The target is the lasso peptide biosynthesis PqqD family chaperone from Paenibacillaceae: MSASNLLLTGFVSQCPGNIVSDMDGEKVMLSVQNGKYYNLGETGGRIWDLIGSSTPIAGILSALTAEYEVDHNECKENMLSFLNHLHHHQLITFSNAEGQ

The starting binder is a nanobody (VHH): DVQLVESGGGLVQPGGSLRLSCAASGFTISTYTMGWFRQAPGKEREFIGAIRPKGGMTYYADSEQGRFTISRDNSKNTLYLQMNSLRPEDTAVYYCAKAYFDRPLSDDVSDVAYWGQGTLVTVSS

Predicted starting complex, target first:
Amino acid sequence: MSASNLLLTGFVSQCPGNIVSDMDGEKVMLSVQNGKYYNLGETGGRIWDLIGSSTPIAGILSALTAEYEVDHNECKENMLSFLNHLHHHQLITFSNAEGQ
Amino acid sequence: DVQLVESGGGLVQPGGSLRLSCAASGFTISTYTMGWFRQAPGKEREFIGAIRPKGGMTYYADSEQGRFTISRDNSKNTLYLQMNSLRPEDTAVYYCAKAYFDRPLSDDVSDVAYWGQGTLVTVSS
Repeated sequence: MSASNLLLTGFVSQCPGNIVSDMDGEKVMLSVQNGKYYNLGETGGRIWDLIGSSTPIAGILSALTAEYEVDHNECKENMLSFLNHLHHHQLITFSNAEGQ
Repeated sequence: DVQLVESGGGLVQPGGSLRLSCAASGFTISTYTMGWFRQAPGKEREFIGAIRPKGGMTYYADSEQGRFTISRDNSKNTLYLQMNSLRPEDTAVYYCAKAYFDRPLSDDVSDVAYWGQGTLVTVSS
């Protein structure tokens, strides 16, 4: 079976220029570039904190499954969906298989 | 695979009530923000309300007039929309929606990670 999802072997990092506030354990972000607020929630906020510098996507999954009692495959699918969403809105950068 | 299947739509007279169901598979609904939207003919999709994972807290669109109630049954992995005092202007396709984790839902449909197929509600005399 071929590995068709390169996101697990890749790296993500926050794009600069976003203003983030903690609101009762949830992160709310203002994207100046997009002119829009994004409420990341508690889990999305945690993911955001983990990617302050270039971070292996597999490492994010490991951190989430260690912190939450959740099925591994369910967590992976939802994390990848969320990261793709952030990337689509130009809030994070993706680098395939390279540390920097 | 994530799948959301709505049911319970149909024809109802004005003033009537209807309960919609959304059976979820491929994920555990209690860990995600879940919500309901509707789309009347010729209109954009409209946010109705949502239920947060922690505490099961519900909230509704500012335009909501207290006629609809969102609930869930975690043992059945099912989301519900109870609609009371229905009016012809409630005629629409009703959609179940799943957020990215626990982030809130709103009128911004780009916040939705997955949509159901929809169930038609027709309110007509």

Residues are numbered sequentially along each chain, not by an antibody scheme. Every structure here, and every gain, loss or lack of effect, is computed rather than measured.

The site spans helices and strands of the target. From the binder's CDR3 loop, Phe101 nestles among the target's helical residues Thr43, Ile47, Asn78, Met79 and Phe82, flanked by its own neighbours Tyr100 and Asp102. Further along, the loop meets the target's strands at Lys36, Asn39 and Leu40. CDR1 rests on target Glu74 and Asn78, while Arg52 and Lys54 of CDR2 form salt bridges with target Glu26 and Glu42, respectively.

The first step makes A113D in CDR3, and predicted binding is improved. Alanine has no lasting contact with the target, whereas aspartate forms a hydrogen bond with target Ser81. A carboxylate is a good acceptor for a serine hydroxyl, which plausibly explains the gain. This design becomes the current lead.

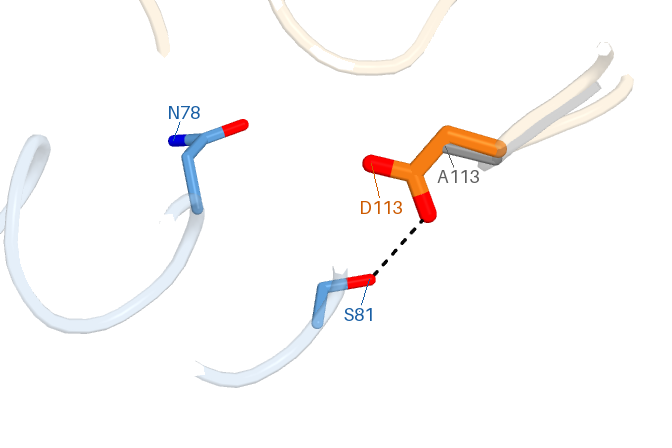
A113D near target Asn78 and Ser81, with the old side chain in gray, the new one in orange and target residues in blue. These views use one predicted model apiece and draw its polar contacts as dashes; the description keeps to bonds found in a majority of the models.

With Y100P in CDR3, computed binding goes down sharply. In the current lead, tyrosine lies against target Ser81, Phe82 and His85 and hydrogen-bonds to that histidine. Proline touches only Asn78 and Phe82. Other CDR3 residues pick up contacts, but binder Phe27 and Thr28 lose their hold on target Glu74, so removing the aromatic ring and constraining the backbone seems to disturb the fit as far away as CDR1.

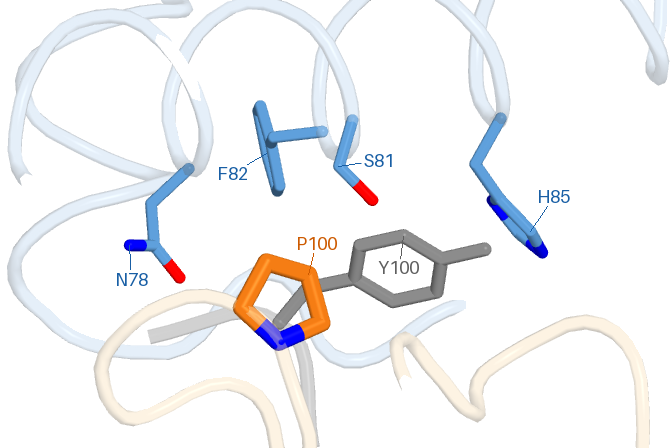
Y100P with target Asn78, Ser81, Phe82 and His85.

Next door, F101G scores far below the current lead. Phenylalanine fills the largely nonpolar patch around target Ile47, Met79 and Phe82. Glycine has no side chain to put there, and the variant cannot be placed reliably on the target. The ring is probably a hydrophobic anchor, though glycine's flexibility may also hurt.

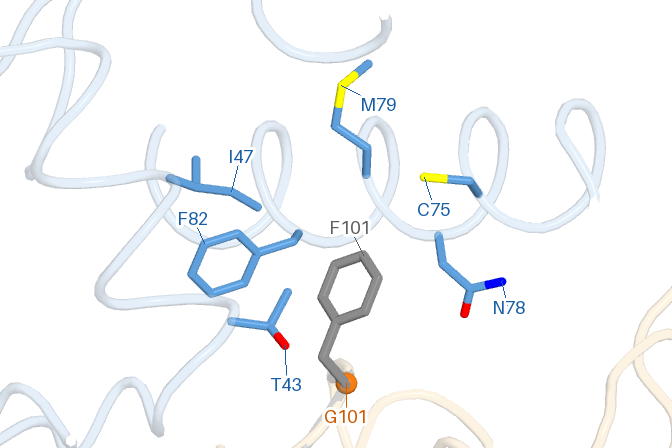
F101G overlaid on the earlier pose, among target Thr43, Ile47, Asn78, Met79 and Phe82.

In CDR1, Y32R makes predicted binding much weaker. Tyrosine both lies against and hydrogen-bonds to target Glu74 and Asn78. Arginine might look attractive beside a glutamate, yet no dependable bound arrangement emerges. Opposite charge apparently cannot replace a flat ring that carries a well-placed hydroxyl.

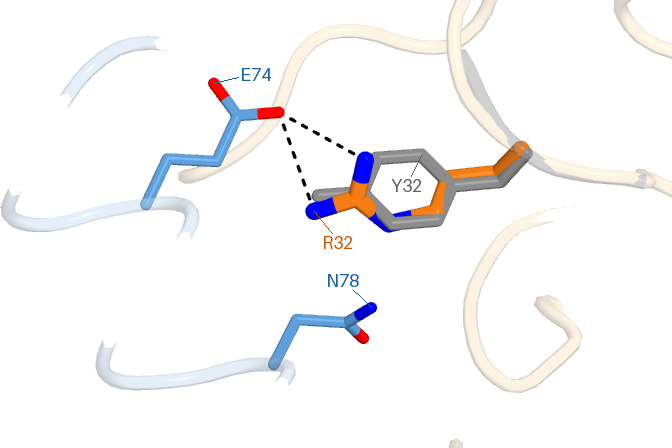
Y32R beside target Glu74 and Asn78.

The next step tries D102Y in CDR3, and predicted affinity is far lower. Aspartate sits against target Gly41 and Glu42 and hydrogen-bonds to the backbone of Glu42 and Thr43. Backbone NH groups at the start of a helix suit a small carboxylate, which may outweigh repulsion from the Glu42 side chain. Bulky, neutral tyrosine is unlikely to do the same job, and it leaves the binder's position uncertain.

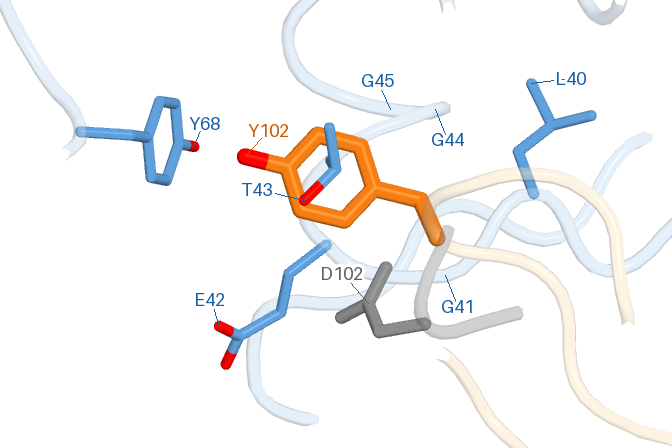
D102Y overlaid on the earlier pose, near target Gly41, Glu42, Thr43 and Gly44.

F27H/R52H changes CDR1 and CDR2 together, and predicted binding is essentially unchanged. Histidine at 27 rests on target Glu74 as phenylalanine does, while histidine at 52 only grazes target Glu26 and gives up the salt bridge. Some CDR3 contacts slip too, including that of Phe101 with target Ile47. The salt bridge may contribute little, although the two changes could offset each other. The current lead stays.

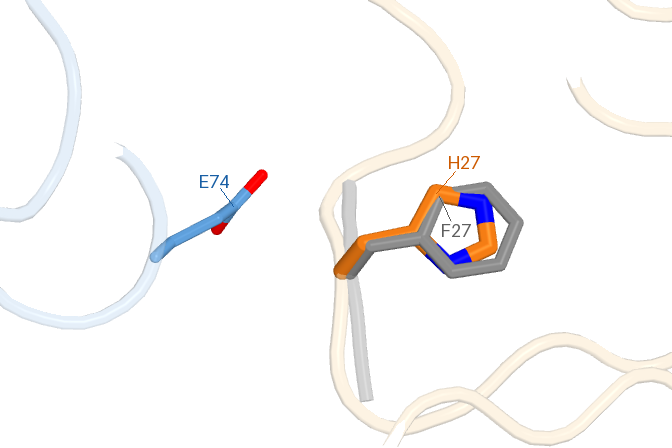
F27H beside target Glu74.

F27Y/T31R puts two changes in CDR1, and computed binding goes up. Tyrosine keeps the ring contact with target Glu74. Where threonine has no steady partner, the longer Arg31 hydrogen-bonds to the backbone of target Glu69 and lies against Val70. Binder Tyr100, meanwhile, loses its hydrogen bond to target His85. Arginine's added reach is a tempting explanation, but this step cannot divide the credit. Both changes join Asp113 in the current lead.

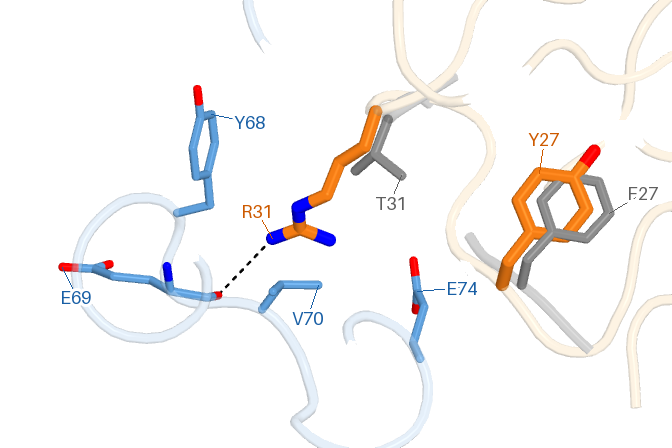
F27Y/T31R with target Tyr68, Glu69, Val70 and Glu74.

R31T/D113A restores two starting residues, and predicted binding is greatly reduced. Thr31 trades the contacts with target Glu69 and Val70 for a glancing touch on Glu74, and Ala113 cannot hydrogen-bond to target Ser81. Tyr27 is still present, so it does not sustain the earlier gains by itself.

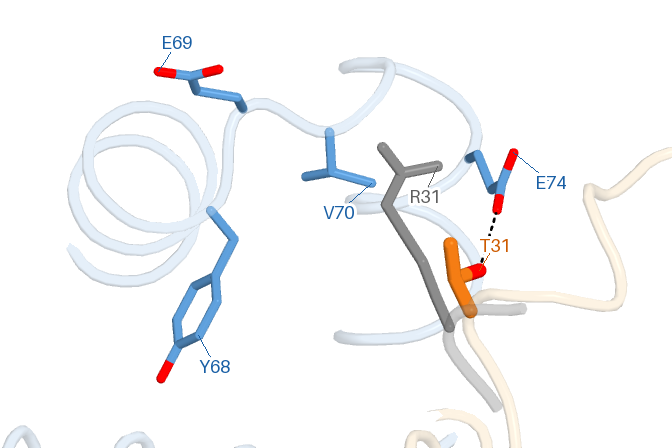
R31T near target Tyr68, Glu69, Val70 and Glu74.

After D111N in CDR3, predicted affinity is lower. Neither aspartate nor asparagine keeps a contact with the target, so contacts do not explain the drop. The lost charge might matter to the loop's shape or to longer-range electrostatics.

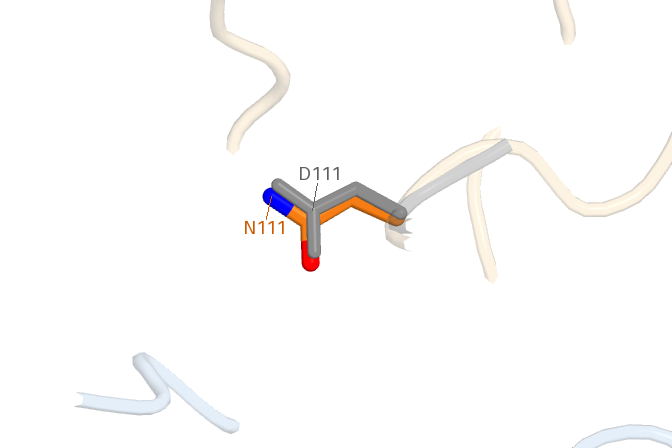
D111N, with no target residue close enough to be drawn.

P104L, also in CDR3, scores well below the current lead. Both residues lie against target Asn39, and binder Arg103 even gains packing against target His85, so the contacts offer no clear cause for so large a loss. Proline restricts the backbone and may hold the loop in a shape that leucine cannot maintain.

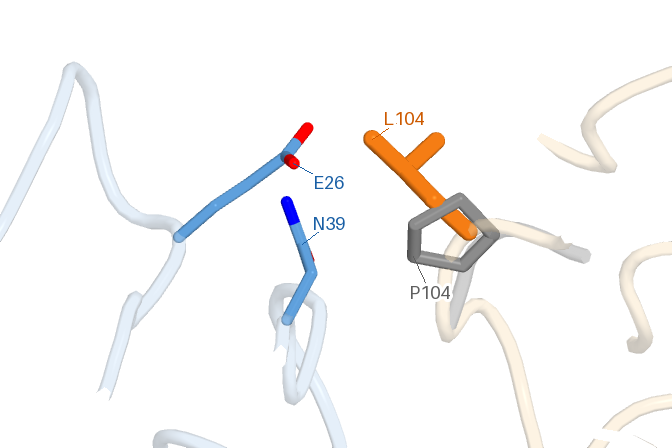
P104L with target Glu26 and Asn39.

Back in CDR1, Y27F/R31S gives weaker predicted binding. Phenylalanine still covers target Glu74, but the short serine keeps neither of arginine's contacts with target Glu69 and Val70, and binder Phe101 loses touch with target Ile47. This fits a useful role for Arg31 without separating it from the change at 27.

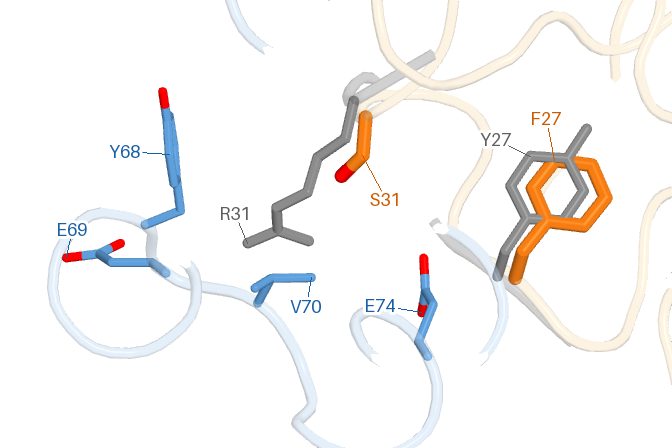
Y27F/R31S near target Tyr68, Glu69, Val70 and Glu74.

When the pair is Y27F/M57S, computed binding goes down. Position 27 stays on target Glu74, position 57 in CDR2 has no steady target partner before or after, and binder Tyr100 regains its hydrogen bond to target His85. The contacts leave this loss unexplained, and either change could be responsible.

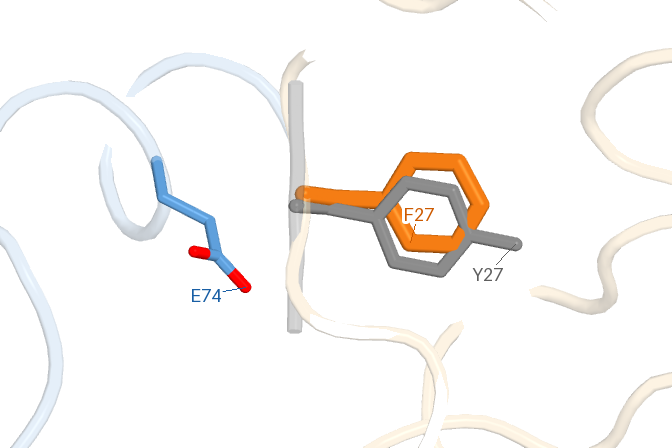
Y27F beside target Glu74.

Y100R revisits CDR3, and predicted affinity is much lower. The ring that spans target Ser81, Phe82 and His85 gives way to a flexible, charged chain, and the modelled complex becomes unreliable. Together with the proline result, this suggests that the surface prefers an aromatic partner.

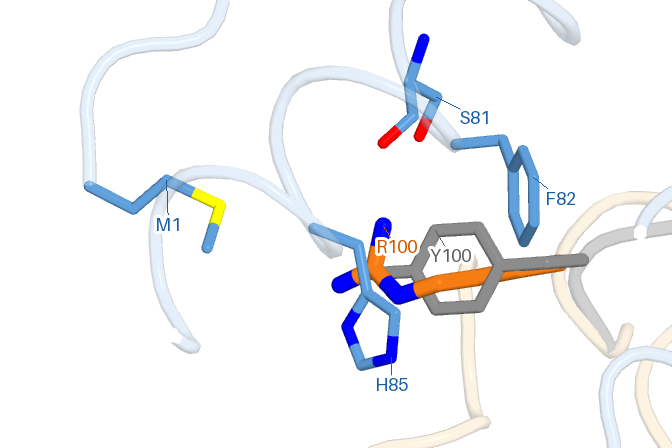
Y100R overlaid on the earlier pose, near target Ser81, Phe82 and His85.

With Y32K/D102L, predicted binding is sharply reduced. Lysine removes the ring that meets target Glu74 and Asn78, and leucine's side chain cannot accept hydrogen bonds from the backbone of target Glu42 and Thr43. No trustworthy placement is found. The share of each change is unknown, though both positions have already proved sensitive on their own.

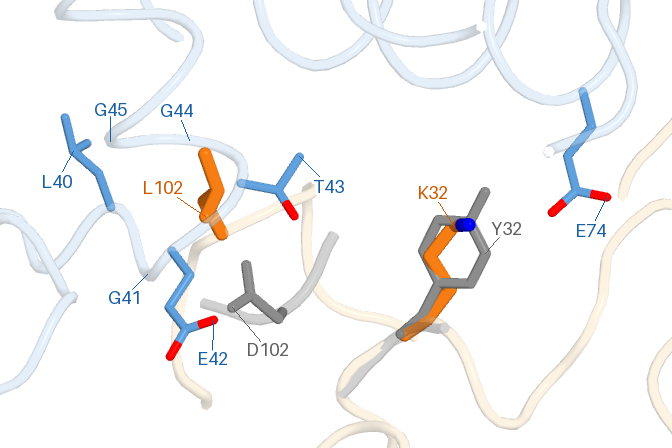
Y32K/D102L overlaid on the earlier pose, with target Gly41, Glu42, Thr43 and Glu74.

R31P/Y32P scores far below the current lead. It removes the CDR1 side chains that engage target Glu69, Val70, Glu74 and Asn78, and how the variant would sit is unclear. Consecutive prolines lack backbone NH groups and may also distort the loop.

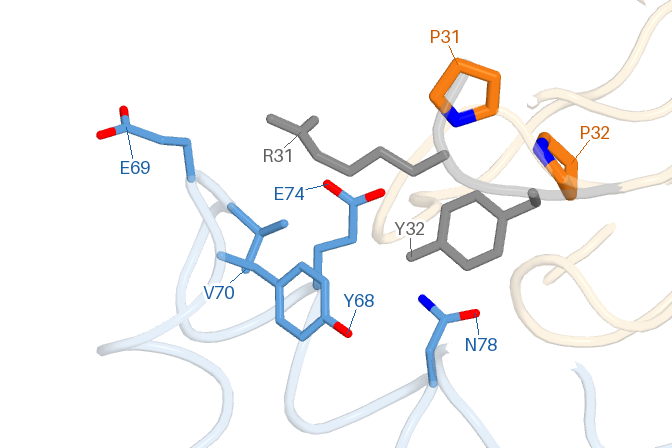
R31P/Y32P with target Glu69, Val70, Glu74 and Asn78.

The next step makes R103A in CDR3, and predicted binding is much stronger. Arginine hydrogen-bonds to target His85 and to the backbone of Asn39, and it touches Leu40. Alanine keeps only the Leu40 contact, so no new interaction accounts for the gain. Perhaps confining a long, charged side chain and stripping away its water costs more here than the hydrogen bonds repay. Ala103 is carried into the current lead.

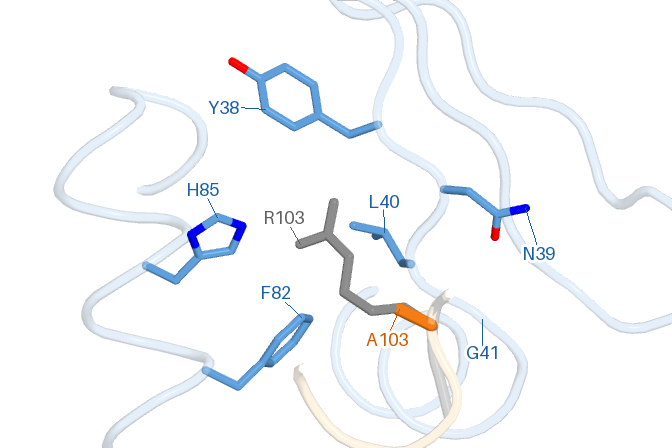
R103A among target Asn39, Leu40, Phe82 and His85.

G26L in CDR1 leaves predicted affinity about the same. Glycine and leucine alike only brush target Glu74, so the added bulk appears to find little to hold. A close approach of like charges, binder Asp1 and target Glu77, disappears without evident benefit. The change is not kept.

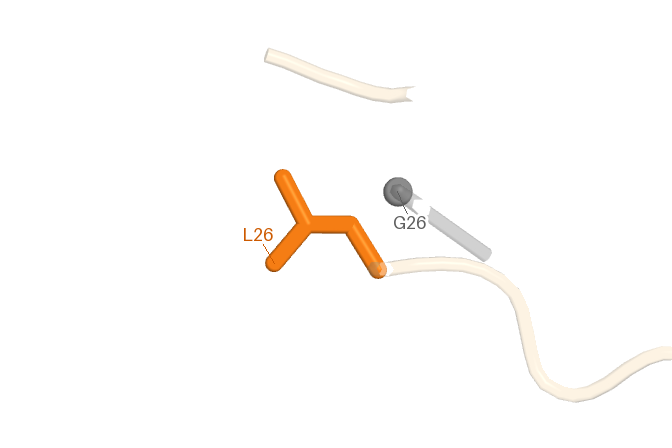
G26L, with no target residue near enough to be shown.

At the adjacent position, Y27L scores about level with the current lead. Tyrosine lies against target Glu74, whereas leucine hardly reaches it. The ring contact therefore seems dispensable in this design, a reason for caution about crediting Tyr27 in the earlier paired changes. The current lead retains tyrosine.

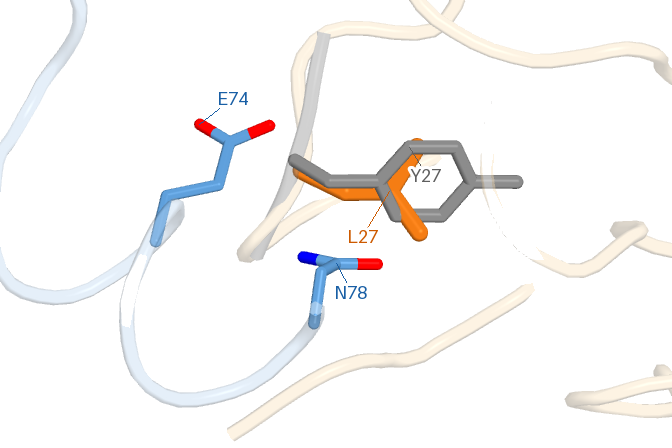
Y27L near target Glu74 and Asn78.

D102Y is tried again, now beside Ala103, and computed binding goes down steeply. Aspartate here bonds to the backbone of target Glu42 and Thr43 and also to the Thr43 side chain, despite the nearby negative charges of target Glu26 and Glu42. Tyrosine again yields no credible bound position, so a smaller neighbour does not appear to make it acceptable.

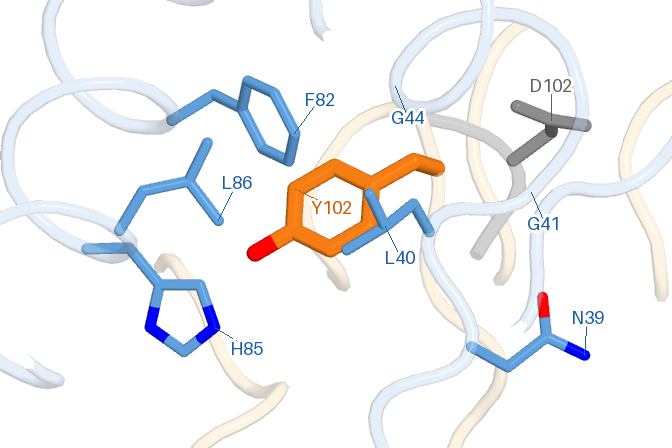
D102Y overlaid on the earlier pose, near target Asn39, Leu40, Gly41, Phe82 and His85.

The best design overall carries F27Y/T31R/R103A/A113D, and its predicted binding is far stronger than that of the start, with a confidently modelled interface. Its sequence is: DVQLVESGGGLVQPGGSLRLSCAASGYTISRYTMGWFRQAPGKEREFIGAIRPKGGMTYYADSEQGRFTISRDNSKNTLYLQMNSLRPEDTAVYYCAKAYFDAPLSDDVSDVDYWGQGTLVTVSS

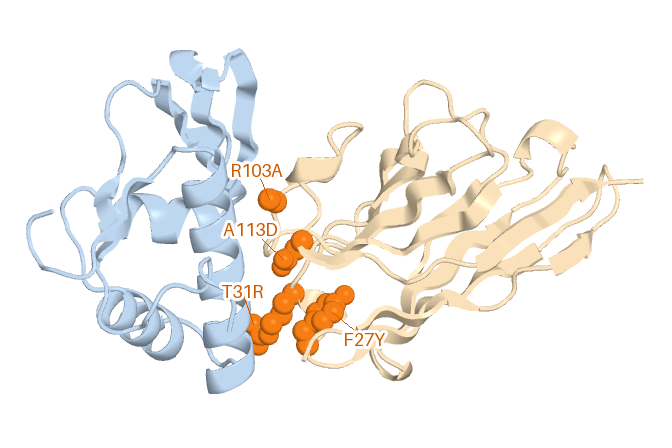
The whole final complex, with the target in pale blue, the binder in pale orange and the side chains that differ from the start as orange spheres.

Against this target, the predictions favor a binder built around a short stretch of CDR3: an aromatic Tyr100 across target Ser81, Phe82 and His85, a hydrophobic Phe101 among target Ile47, Met79 and Phe82, and a small, acidic Asp102 at the backbone of target Glu42 and Thr43. Further along the binder loop, they prefer alanine to arginine at 103, proline at 104, aspartate at 111 despite its lack of direct contact, and aspartate at 113 to meet target Ser81. In CDR1 they favor the ring and hydroxyl of Tyr32 against target Glu74 and Asn78. They probably also favor a long Arg31 reaching target Val70, though it is never changed alone and its bond to target Glu69 is absent from the final model. Binder positions 26 and 27 are more forgiving.

The predictions argue against stripping the rings from binder positions 32, 100 and 101, putting bulky neutral residues at 102, or swapping Pro104 for leucine. They also caution against judging by charge or hydrogen bonds alone: on this surface, an aspartate near glutamates is worth keeping, while a hydrogen-bonded arginine is better trimmed away.